# Notes on a small designed binder for the acyl-CoA thioester hydrolase YbgC

Target, bacterial acyl-CoA thioester hydrolase YbgC: MKFTPKLSSFSIPVRIYYEDTDAGGVVYYANYLKFLERCRSEWLRAIGYRQADLLRDPGIAFVVRSVQVDFLKAARLDDQLLVDLEVEKISRVQVFFRQAIRRADESVAGGSVDLLGAAVQIVCVNSAQMKPTSIPAFLRSQLEALQ

Starting binder: SRVTIYAADGDGVLVAVERPDGTVVDAYVADGKVDASRRRRSRDDDSRRLYRDFSSFTDEEWRLLNEAIREARRS

Here is the predicted structure of the unmutated complex.
Amino acid sequence: MKFTPKLSSFSIPVRIYYEDTDAGGVVYYANYLKFLERCRSEWLRAIGYRQADLLRDPGIAFVVRSVQVDFLKAARLDDQLLVDLEVEKISRVQVFFRQAIRRADESVAGGSVDLLGAAVQIVCVNSAQMKPTSIPAFLRSQLEALQ
Amino acid sequence: SRVTIYAADGDGVLVAVERPDGTVVDAYVADGKVDASRRRRSRDDDSRRLYRDFSSFTDEEWRLLNEAIREARRS
């Protein structure tokens, strides 16, 4: 039996390794941004699209305009993270994601501890000029269905 | 603390950090270093032609961004 995950809420796991941490044993702030981006890329793949393919046809990319992050708690070596994503809002040229990072923790109610919350503003651009362009109709329809 | 990052084309990135006391510290990362002397980010109200995708960041740009966030959050 195939299980199709719900794409209106989406998560990926990330394990913390030594390379992710600074001398103080905590994850570098910038690495959280990489995890958020990885989640957005895997989400796009899960709904059927690869960024490399979109670059060629129809010739678009999705780039960050801004990321707003509320850092709550640090992640440390060996932590198992869950990186969450949902589509909050869509305009003609932008996608607004709500993302979060949690640490798996069986000892607490709900099974996880919140590490950060993020609001991410993405712009659809043409890949030739890197200027804003309308989200293609085929993709826009899928994004709107996921709200 | 809340961190807001605005991507800029070719010059670097602007990082705004809201400290617990409510003040905002801006940092600009370009030319291989962090410049925290900027206290107010430059407004480019509707110029969306200056976007950079984070997937295009080099390892050095990621390190500089981490440095900018760390420096701006230091109390």

The structures and binding effects described here are plausible, but all are computed and none has been measured.

1. The mutant with glycine in place of Ile5 and lysine in place of Arg48 should bind the target less avidly than the starting design, which is the current lead. Ile5 sits on the binder's first strand and Arg48 in a loop. The model finds no reliable placement on the target for either the old binder or the new one, so there are no contacts to explain the drop. Glycine does remove a whole greasy side chain while lysine keeps the positive charge, but the two mutations come together and neither can be blamed alone. The lead stays as it is.

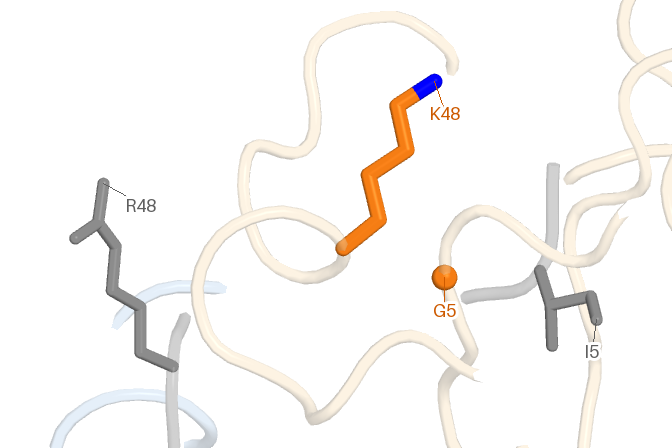
Ile5 to glycine and Arg48 to lysine, with the old side chains in gray and the new ones in orange, the old binder laid onto the new pose; no target residue, which would be blue, is close enough to be drawn. These views use one predicted model apiece and draw its polar contacts as dashes; the description keeps to bonds found in a majority of the models.

2. Once tryptophan is in place of Tyr51, predicted affinity will be about unchanged. This loop residue goes from one large aromatic ring to a larger one, so its general character is kept, and that may be why little moves. The inference is a weak one, because the binder still has no dependable placement before or after the mutation, and its contacts cannot be compared. The current lead keeps Tyr51.

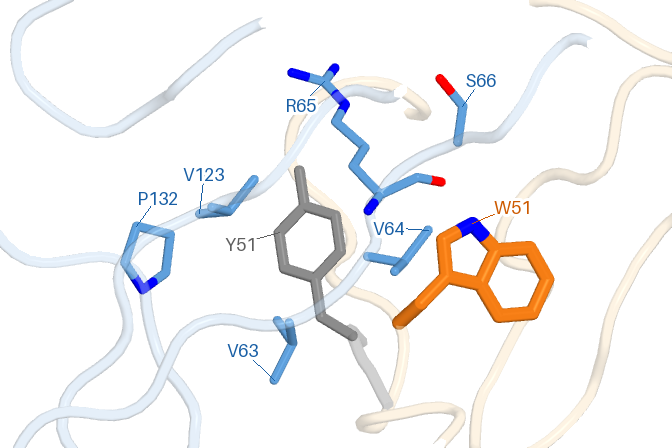
Tryptophan in place of Tyr51, with the target's Val63, Val64, Arg65, Ser66, Val123 and Pro132.

3. Entry: histidine in place of Arg19 and histidine in place of Arg49, binder against the target, a predicted improvement on the current lead. Arg19 is on the second strand and Arg49 in a loop. In the new model His49 packs against the target's Arg65, while His19 makes no lasting contact. Arginine always carries a positive charge and histidine is mostly neutral at ordinary pH, so the change may ease repulsion near Arg65. The old binder has no reliable placement to compare with, and the two mutations are not separated. Both are carried forward, and this mutant becomes the current lead.

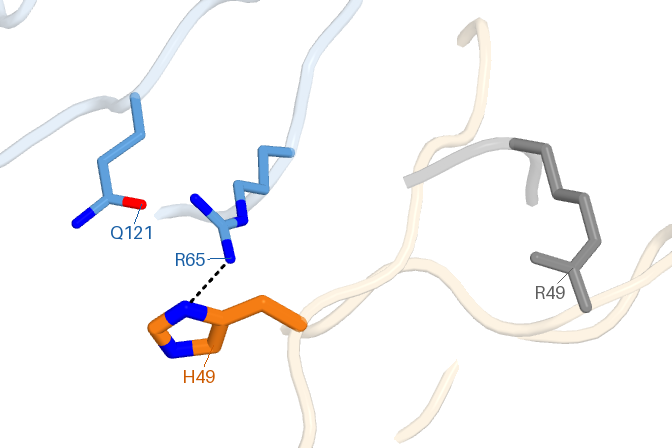
Histidine in place of Arg49, the old binder laid onto the new pose, with the target's Arg65 and Gln121.

4. The mutant with lysine in place of Arg48 should bind the target about as avidly as the current lead. Arg48 lies in the loop beside His49, and its side chain has no steady partner on the target; the lysine has none either. One long, positively charged side chain replaces another, which fits the flat result. Elsewhere, the binder's Tyr6 now packs against the target's Ser66, with no visible gain in predicted binding. The lead keeps Arg48.

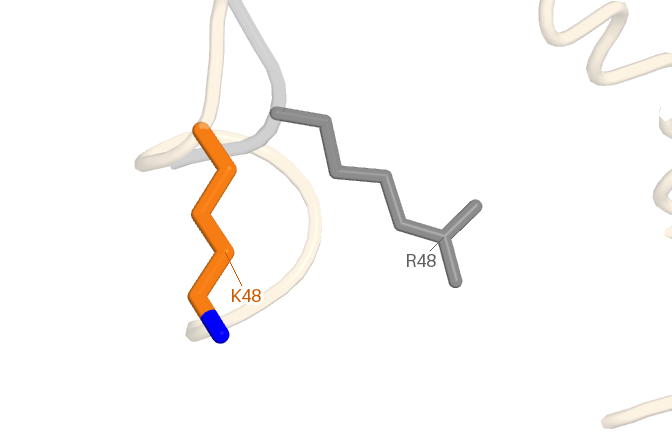
Lysine in place of Arg48; no target residue is close enough to be drawn.

5. Once alanine is in place of Ser1 and tyrosine in place of Arg2, predicted affinity will be about the same as the current lead's. Both residues are at the binder's flexible start. Ser1 only grazes the target's Val69, Asp70 and Phe71, and Ala1 still grazes the first two. Arg2 forms a salt bridge with the target's Asp70, pairing opposite charges; Tyr2 gives that up and packs against Asp70 instead. The new packing may roughly repay the lost charge pairing, though the two mutations are tested only as a pair. The lead is unchanged.

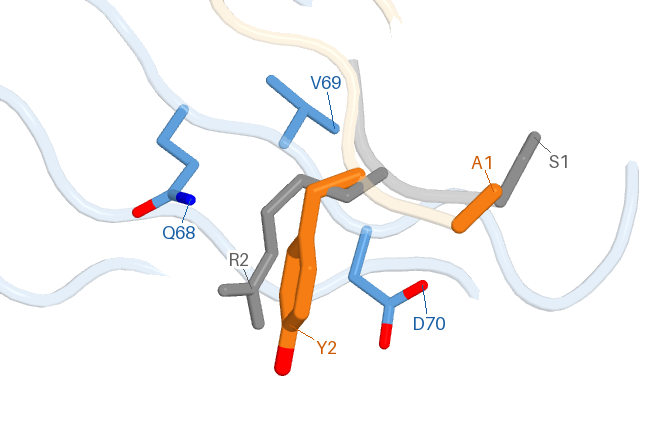
Tyrosine in place of Arg2 and alanine in place of Ser1, with the target's Gln68, Val69 and Asp70.

6. Entry: proline in place of Ala7 and alanine in place of Ser55, binder against the target, a predicted improvement on the current lead. Ala7 is on the first strand and has no steady contact with the target. Pro7, which is bulkier, packs against the target's Arg65. Ser55, in a loop, touches nothing steadily, and neither does Ala55. The added contact at position 7 is a possible reason for the gain, but the pair is not separated, so the credit stays shared. Both mutations are carried forward in the new lead.

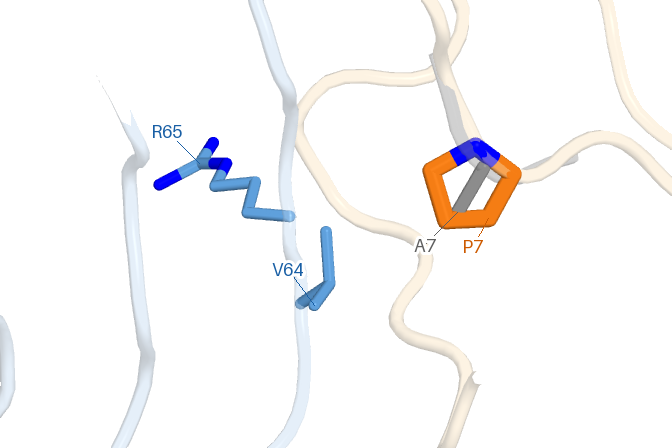
Proline in place of Ala7, with the target's Val64 and Arg65.

7. The mutant with phenylalanine in place of Tyr6 should bind the target about as avidly as the current lead. Tyr6, on the first strand, packs against the target's Ser66, and Phe6 does the same. The two side chains differ only by a hydroxyl group, and the model shows that group making no hydrogen bond to the target. Removing it therefore seems to cost nothing here, and to gain nothing. The lead keeps Tyr6.

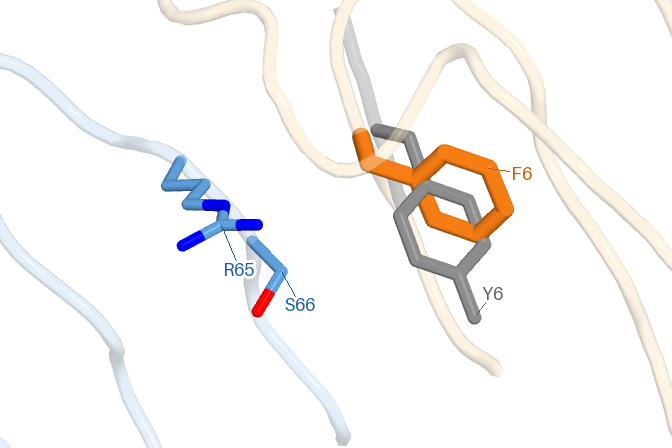
Phenylalanine in place of Tyr6, with the target's Arg65 and Ser66.

8. Once leucine is in place of Ile5 and methionine in place of Asn66, predicted affinity will be much lower. In the current lead, Ile5 packs against the target's Leu33 and shares a backbone-to-backbone hydrogen bond with Val67. Asn66, on the binder's helix, packs against Tyr28 and Ala30, and its side chain hydrogen-bonds to the backbone of Tyr29 and Ala30. In the mutant, the model no longer places the binder reliably at all. Methionine cannot replace asparagine's polar hydrogen bonds, which is a likely part of the loss, but leucine's share is unknown. The lead stands.

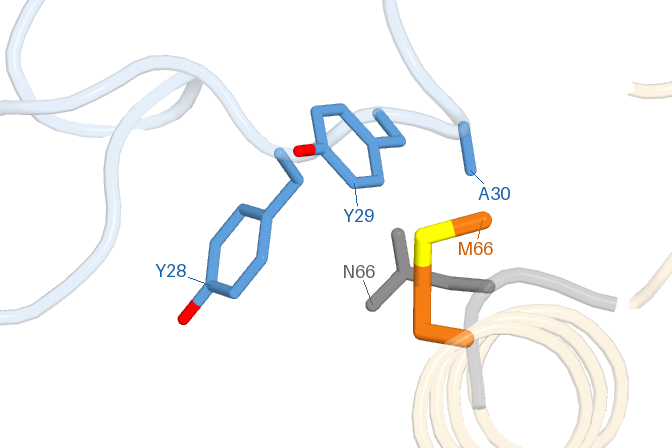
Methionine in place of Asn66, with the target's Tyr28, Tyr29 and Ala30.

9. Entry: valine in place of Ile5, binder against the target, a predicted regression from the current lead. This mutation stands alone, so the effect belongs to it. The backbone hydrogen bond with the target's Val67 survives, since it does not depend on the side chain. What disappears is the packing against Leu33. Valine is one carbon shorter than isoleucine, and it probably leaves this greasy contact unfilled. Ile5 stays in the lead.

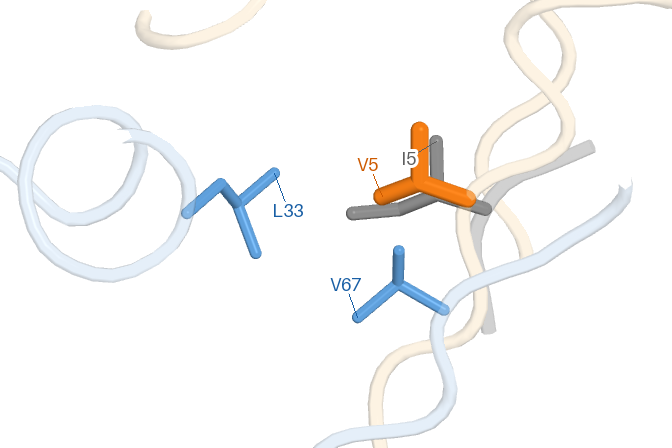
Valine in place of Ile5, with the target's Leu33 and Val67.

10. The mutant with leucine in place of Phe54 should bind the target far less avidly than the current lead. Phe54 is in the loop before the helix and packs against the target's Val64; Leu54 still does. Nearby, the binder's Asp53 comes to pack against Val63, while Pro7 loses its contact with Arg65. Leucine is greasy but lacks the broad aromatic ring, so it may cover this surface less well. The listed contacts alone hardly account for so large a drop. Phe54 is kept.

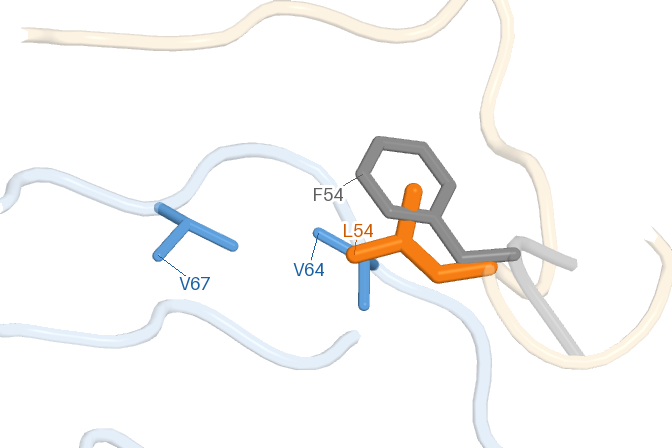
Leucine in place of Phe54, with the target's Val64 and Val67.

11. Once leucine is in place of Arg52, predicted affinity will be higher. Position 52 is in the same loop, and its backbone hydrogen-bonds to the backbone of the target's Val64 both before and after. The new side chain adds packing against Val64. Around it, Tyr51 gains Val125 but loses Pro132, Phe54 gains Val67, and Pro7 lets go of Arg65. A greasy side chain probably suits this valine-rich surface better than a charged one. Leu52 is carried forward, and this mutant is the new lead.

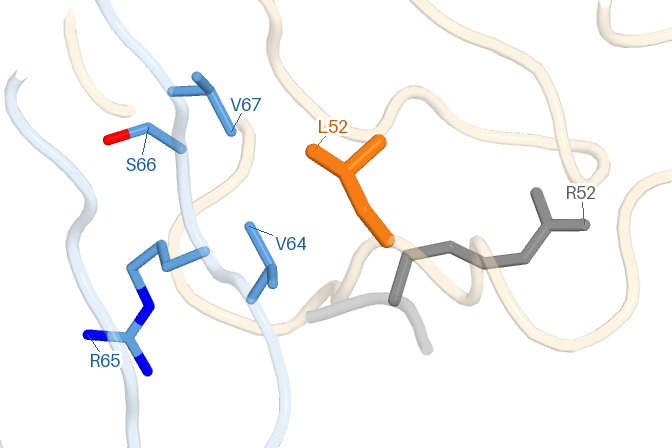
Leucine in place of Arg52, with the target's Val64, Arg65, Ser66 and Val67.

12. Entry: valine in place of Ile5 and methionine in place of Leu52, binder against the target, a large predicted regression from the current lead. Val5 keeps its backbone hydrogen bond with the target's Val67 but again loses the packing on Leu33, the same loss seen when this mutation was made alone. Met52 keeps both the backbone bond and the packing at Val64, so its contacts show no fault. Elsewhere Tyr51 gains Pro132, and the hydrogen bond from Arg48's backbone to Arg65 is lost. The shorter side chain at position 5 probably contributes; how much methionine adds is not isolated. The lead remains.

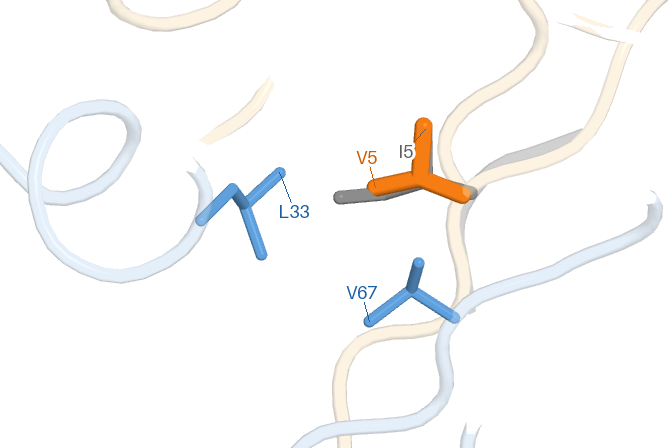
Valine in place of Ile5, with the target's Leu33 and Val67.

13. The mutant with leucine in place of Val3 and valine in place of Thr4 should bind the target far less avidly than the current lead. Both positions are on the first strand. Leu3 keeps the backbone hydrogen bond with the target's Val69 and the packing on Phe71, and adds packing on Val69. Val4 packs against Gln68, where Thr4 only brushes Val67 and Gln68. Tyr51 gains Pro132, and Arg2 loses its packing on Gln68. On paper the contacts look as good as before, so they do not explain the large drop, and the two mutations cannot be told apart. The lead keeps Val3 and Thr4.

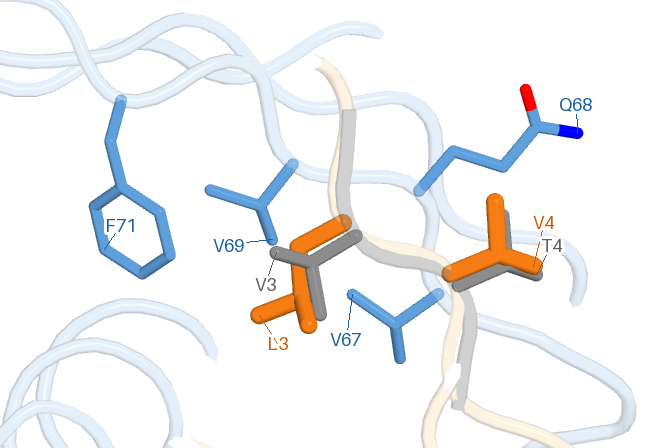
Leucine in place of Val3 and valine in place of Thr4, with the target's Val67, Gln68, Val69 and Phe71.

14. Once leucine is in place of Val3 and phenylalanine in place of Arg73, predicted affinity will be lower. Leu3 makes the same contacts as in the previous mutant, including the extra packing on the target's Val69. Arg73, on the helix, packs against Tyr29 and Phe71 and hydrogen-bonds to Tyr29. Phe73 keeps the packing but loses the hydrogen bond, because its side chain has no polar group to form one. That loss is a reasonable suspect, though leucine's part is not separated. The lead is unchanged.

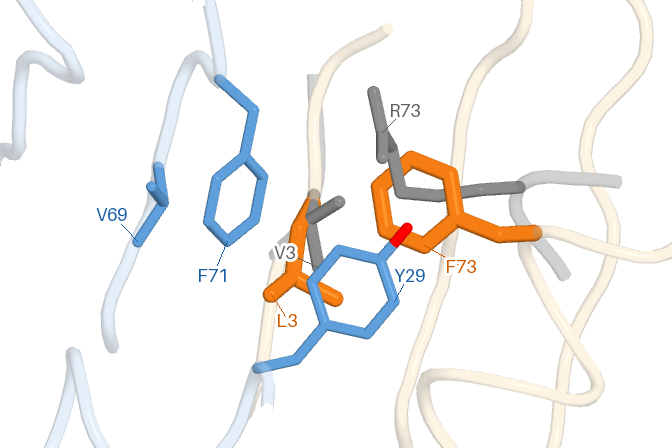
Leucine in place of Val3 and phenylalanine in place of Arg73, with the target's Tyr29, Val69 and Phe71.

15. Entry: tyrosine in place of Arg2 and proline in place of Arg73, binder against the target, a large predicted regression from the current lead. Tyr2 trades the salt bridge with the target's Asp70 for a hydrogen bond to Gln68 and packing on Val69 and Asp70. Pro73 holds on to nothing, so the contacts with Tyr29 and Phe71 vanish. Further off, Tyr6 loses Ser66, Phe54 loses Val67, and Arg48's backbone loses its bond to Arg65. Proline also fits poorly within a helix, which may add to the damage, but the pair is not separated. Both arginines stay.

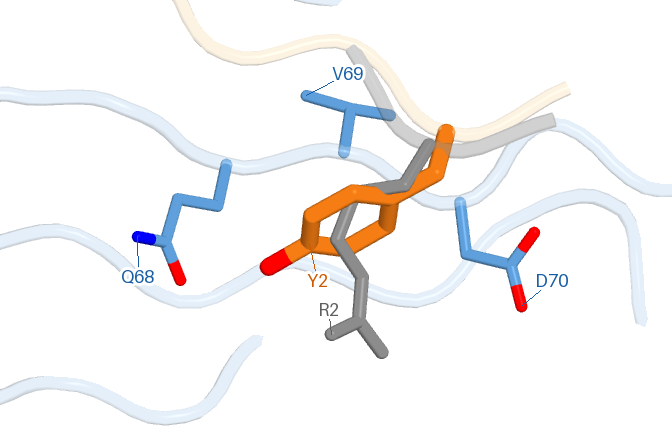
Tyrosine in place of Arg2, with the target's Gln68, Val69 and Asp70.

16. The mutant with glycine in place of Leu50 should bind the target more avidly than the current lead. Leu50 is in the loop just before Tyr51 and only grazes the target's Arg65; Gly50 does no more. The differences appear at its neighbors and beyond: Tyr51 now packs against Val64, and Thr4 packs against Gln68. Leucine's greasy side chain has little to hold here, so losing it costs little, and glycine's greater freedom may let the loop settle better. Gly50 is carried forward in the new lead.

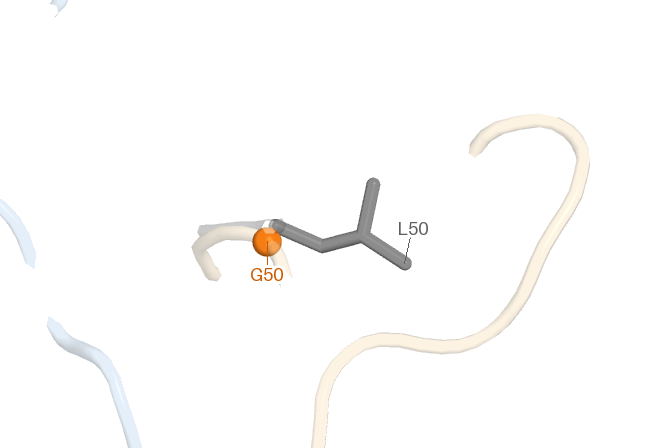
Glycine in place of Leu50; no target residue is close enough to be drawn.

17. Once valine is in place of Arg73, predicted affinity will be much lower. Here position 73 changes alone. Arg73 hydrogen-bonds to the target's Tyr29 and packs against Tyr29 and Phe71, while Val73 merely grazes Tyr29. Thr4's packing on Gln68 and Tyr51's on Val64 go as well. Valine is short and has no polar group, so it probably can neither reach these partners nor replace the hydrogen bond. The lead keeps Arg73.

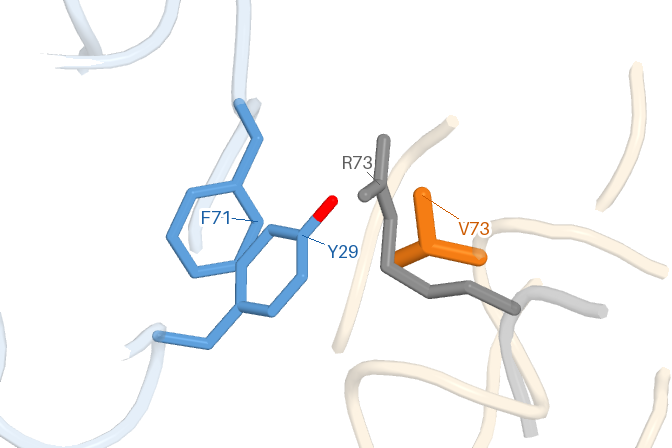
Valine in place of Arg73, with the target's Tyr29 and Phe71.

18. Entry: arginine in place of Leu52, binder against the target, a large predicted regression from the current lead. This restores the residue of the starting design. The backbone hydrogen bond with the target's Val64 persists, but the side chain no longer packs there. His49 gains a hydrogen bond to Arg65 and packs on it, and Tyr51 gives up Val64 and Val125 for Pro132. These new contacts do not make up the difference, probably because a charged side chain is a poor match for greasy Val64. Leu52 stays.

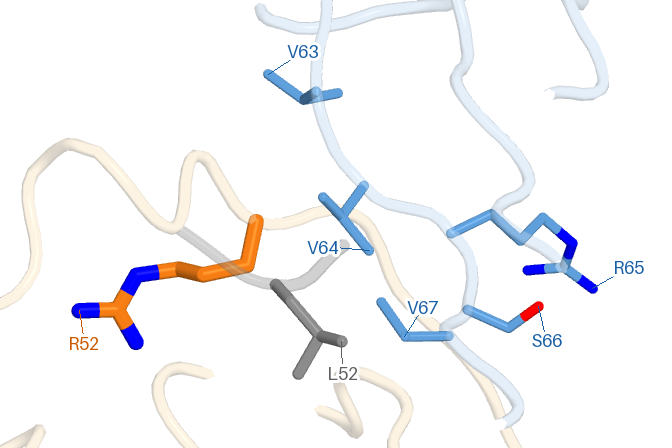
Arginine in place of Leu52, with the target's Val63, Val64, Arg65, Ser66 and Val67.

19. The mutant with methionine in place of Phe54 should bind the target less avidly than the current lead. Phe54 packs against the target's Val64 and Val67; Met54 keeps only Val64. Tyr51 again leaves Val64 and Val125 and takes up Pro132. Methionine is greasy and fairly long, but it has no flat aromatic ring, and it seems not to cover both valines. Phe54 is retained.

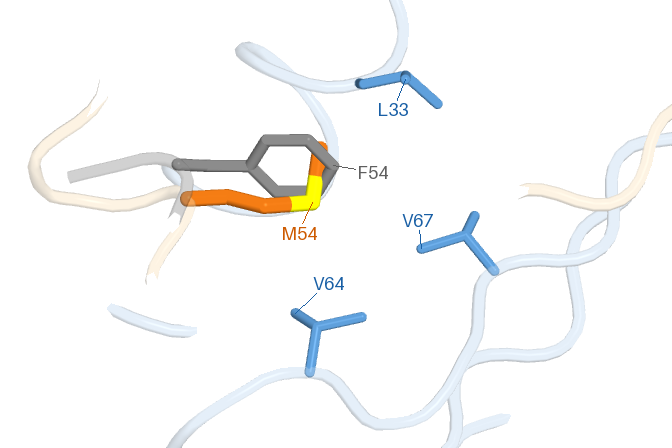
Methionine in place of Phe54, with the target's Leu33, Val64 and Val67.

The best design overall is therefore the mutant that gained Gly50. It also carries Pro7, His19, His49, Leu52 and Ala55, and it is predicted to bind far better than the starting binder.

Final binder: SRVTIYPADGDGVLVAVEHPDGTVVDAYVADGKVDASRRRRSRDDDSRHGYLDFASFTDEEWRLLNEAIREARRS

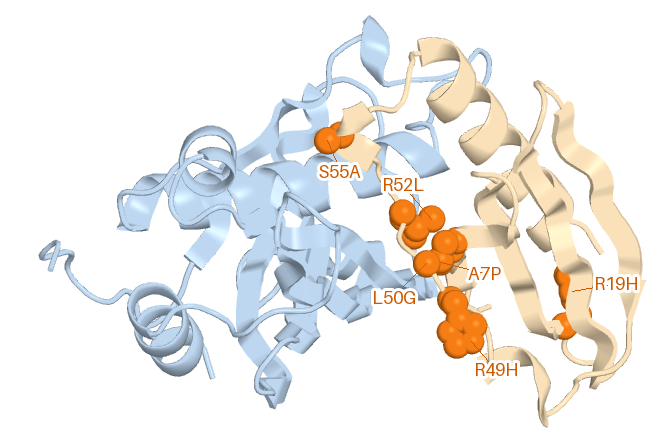
The whole final complex, with the target in pale blue, the binder in pale orange, and the side chains that differ from the start as orange spheres.

What does this target want from a binder? The predictions favor a first strand that runs its backbone along the target's strand, with Val3 bonded to Val69 and Ile5 to Val67. At position 5 the side chain should be greasy and long enough to reach Leu33; valine falls short. Val3 and Thr4 are best left alone for now, since leucine at 3 appears only in weaker pairs and valine at 4 in one of them. Arg2 pairs its charge with Asp70, though tyrosine there, alongside Ala1, costs nothing noticeable in an earlier lead.

The loop before the helix meets a valine-rich patch. Here the predictions favor an aromatic ring at 51, leucine at 52 and phenylalanine at 54. Avoid arginine at 52, and do not expect leucine or methionine to stand in for Phe54. Glycine suits position 50, where a bulky side chain finds little to hold.

On the helix, Arg73 needs both its reach and its polar end, for Tyr29 and Phe71; valine alone is costly there. Asn66 appears valuable for its hydrogen bonds to the backbone of Tyr29 and Ala30, although methionine is tried there only together with a change at position 5. Trp62 packs against Ala30, Leu33 and Lys34, and Ile69 and Arg70 pack against Tyr29; none of these three is tested, so their importance is only inferred from the model.

Near the target's Arg65, histidine at 49 and proline at 7 belong to favored pairs, but neither is proven alone. The broad lesson is to match greasy with greasy along the valines, keep polar groups where they have a partner, and remember that a preserved contact does not guarantee preserved binding, even in the predictions.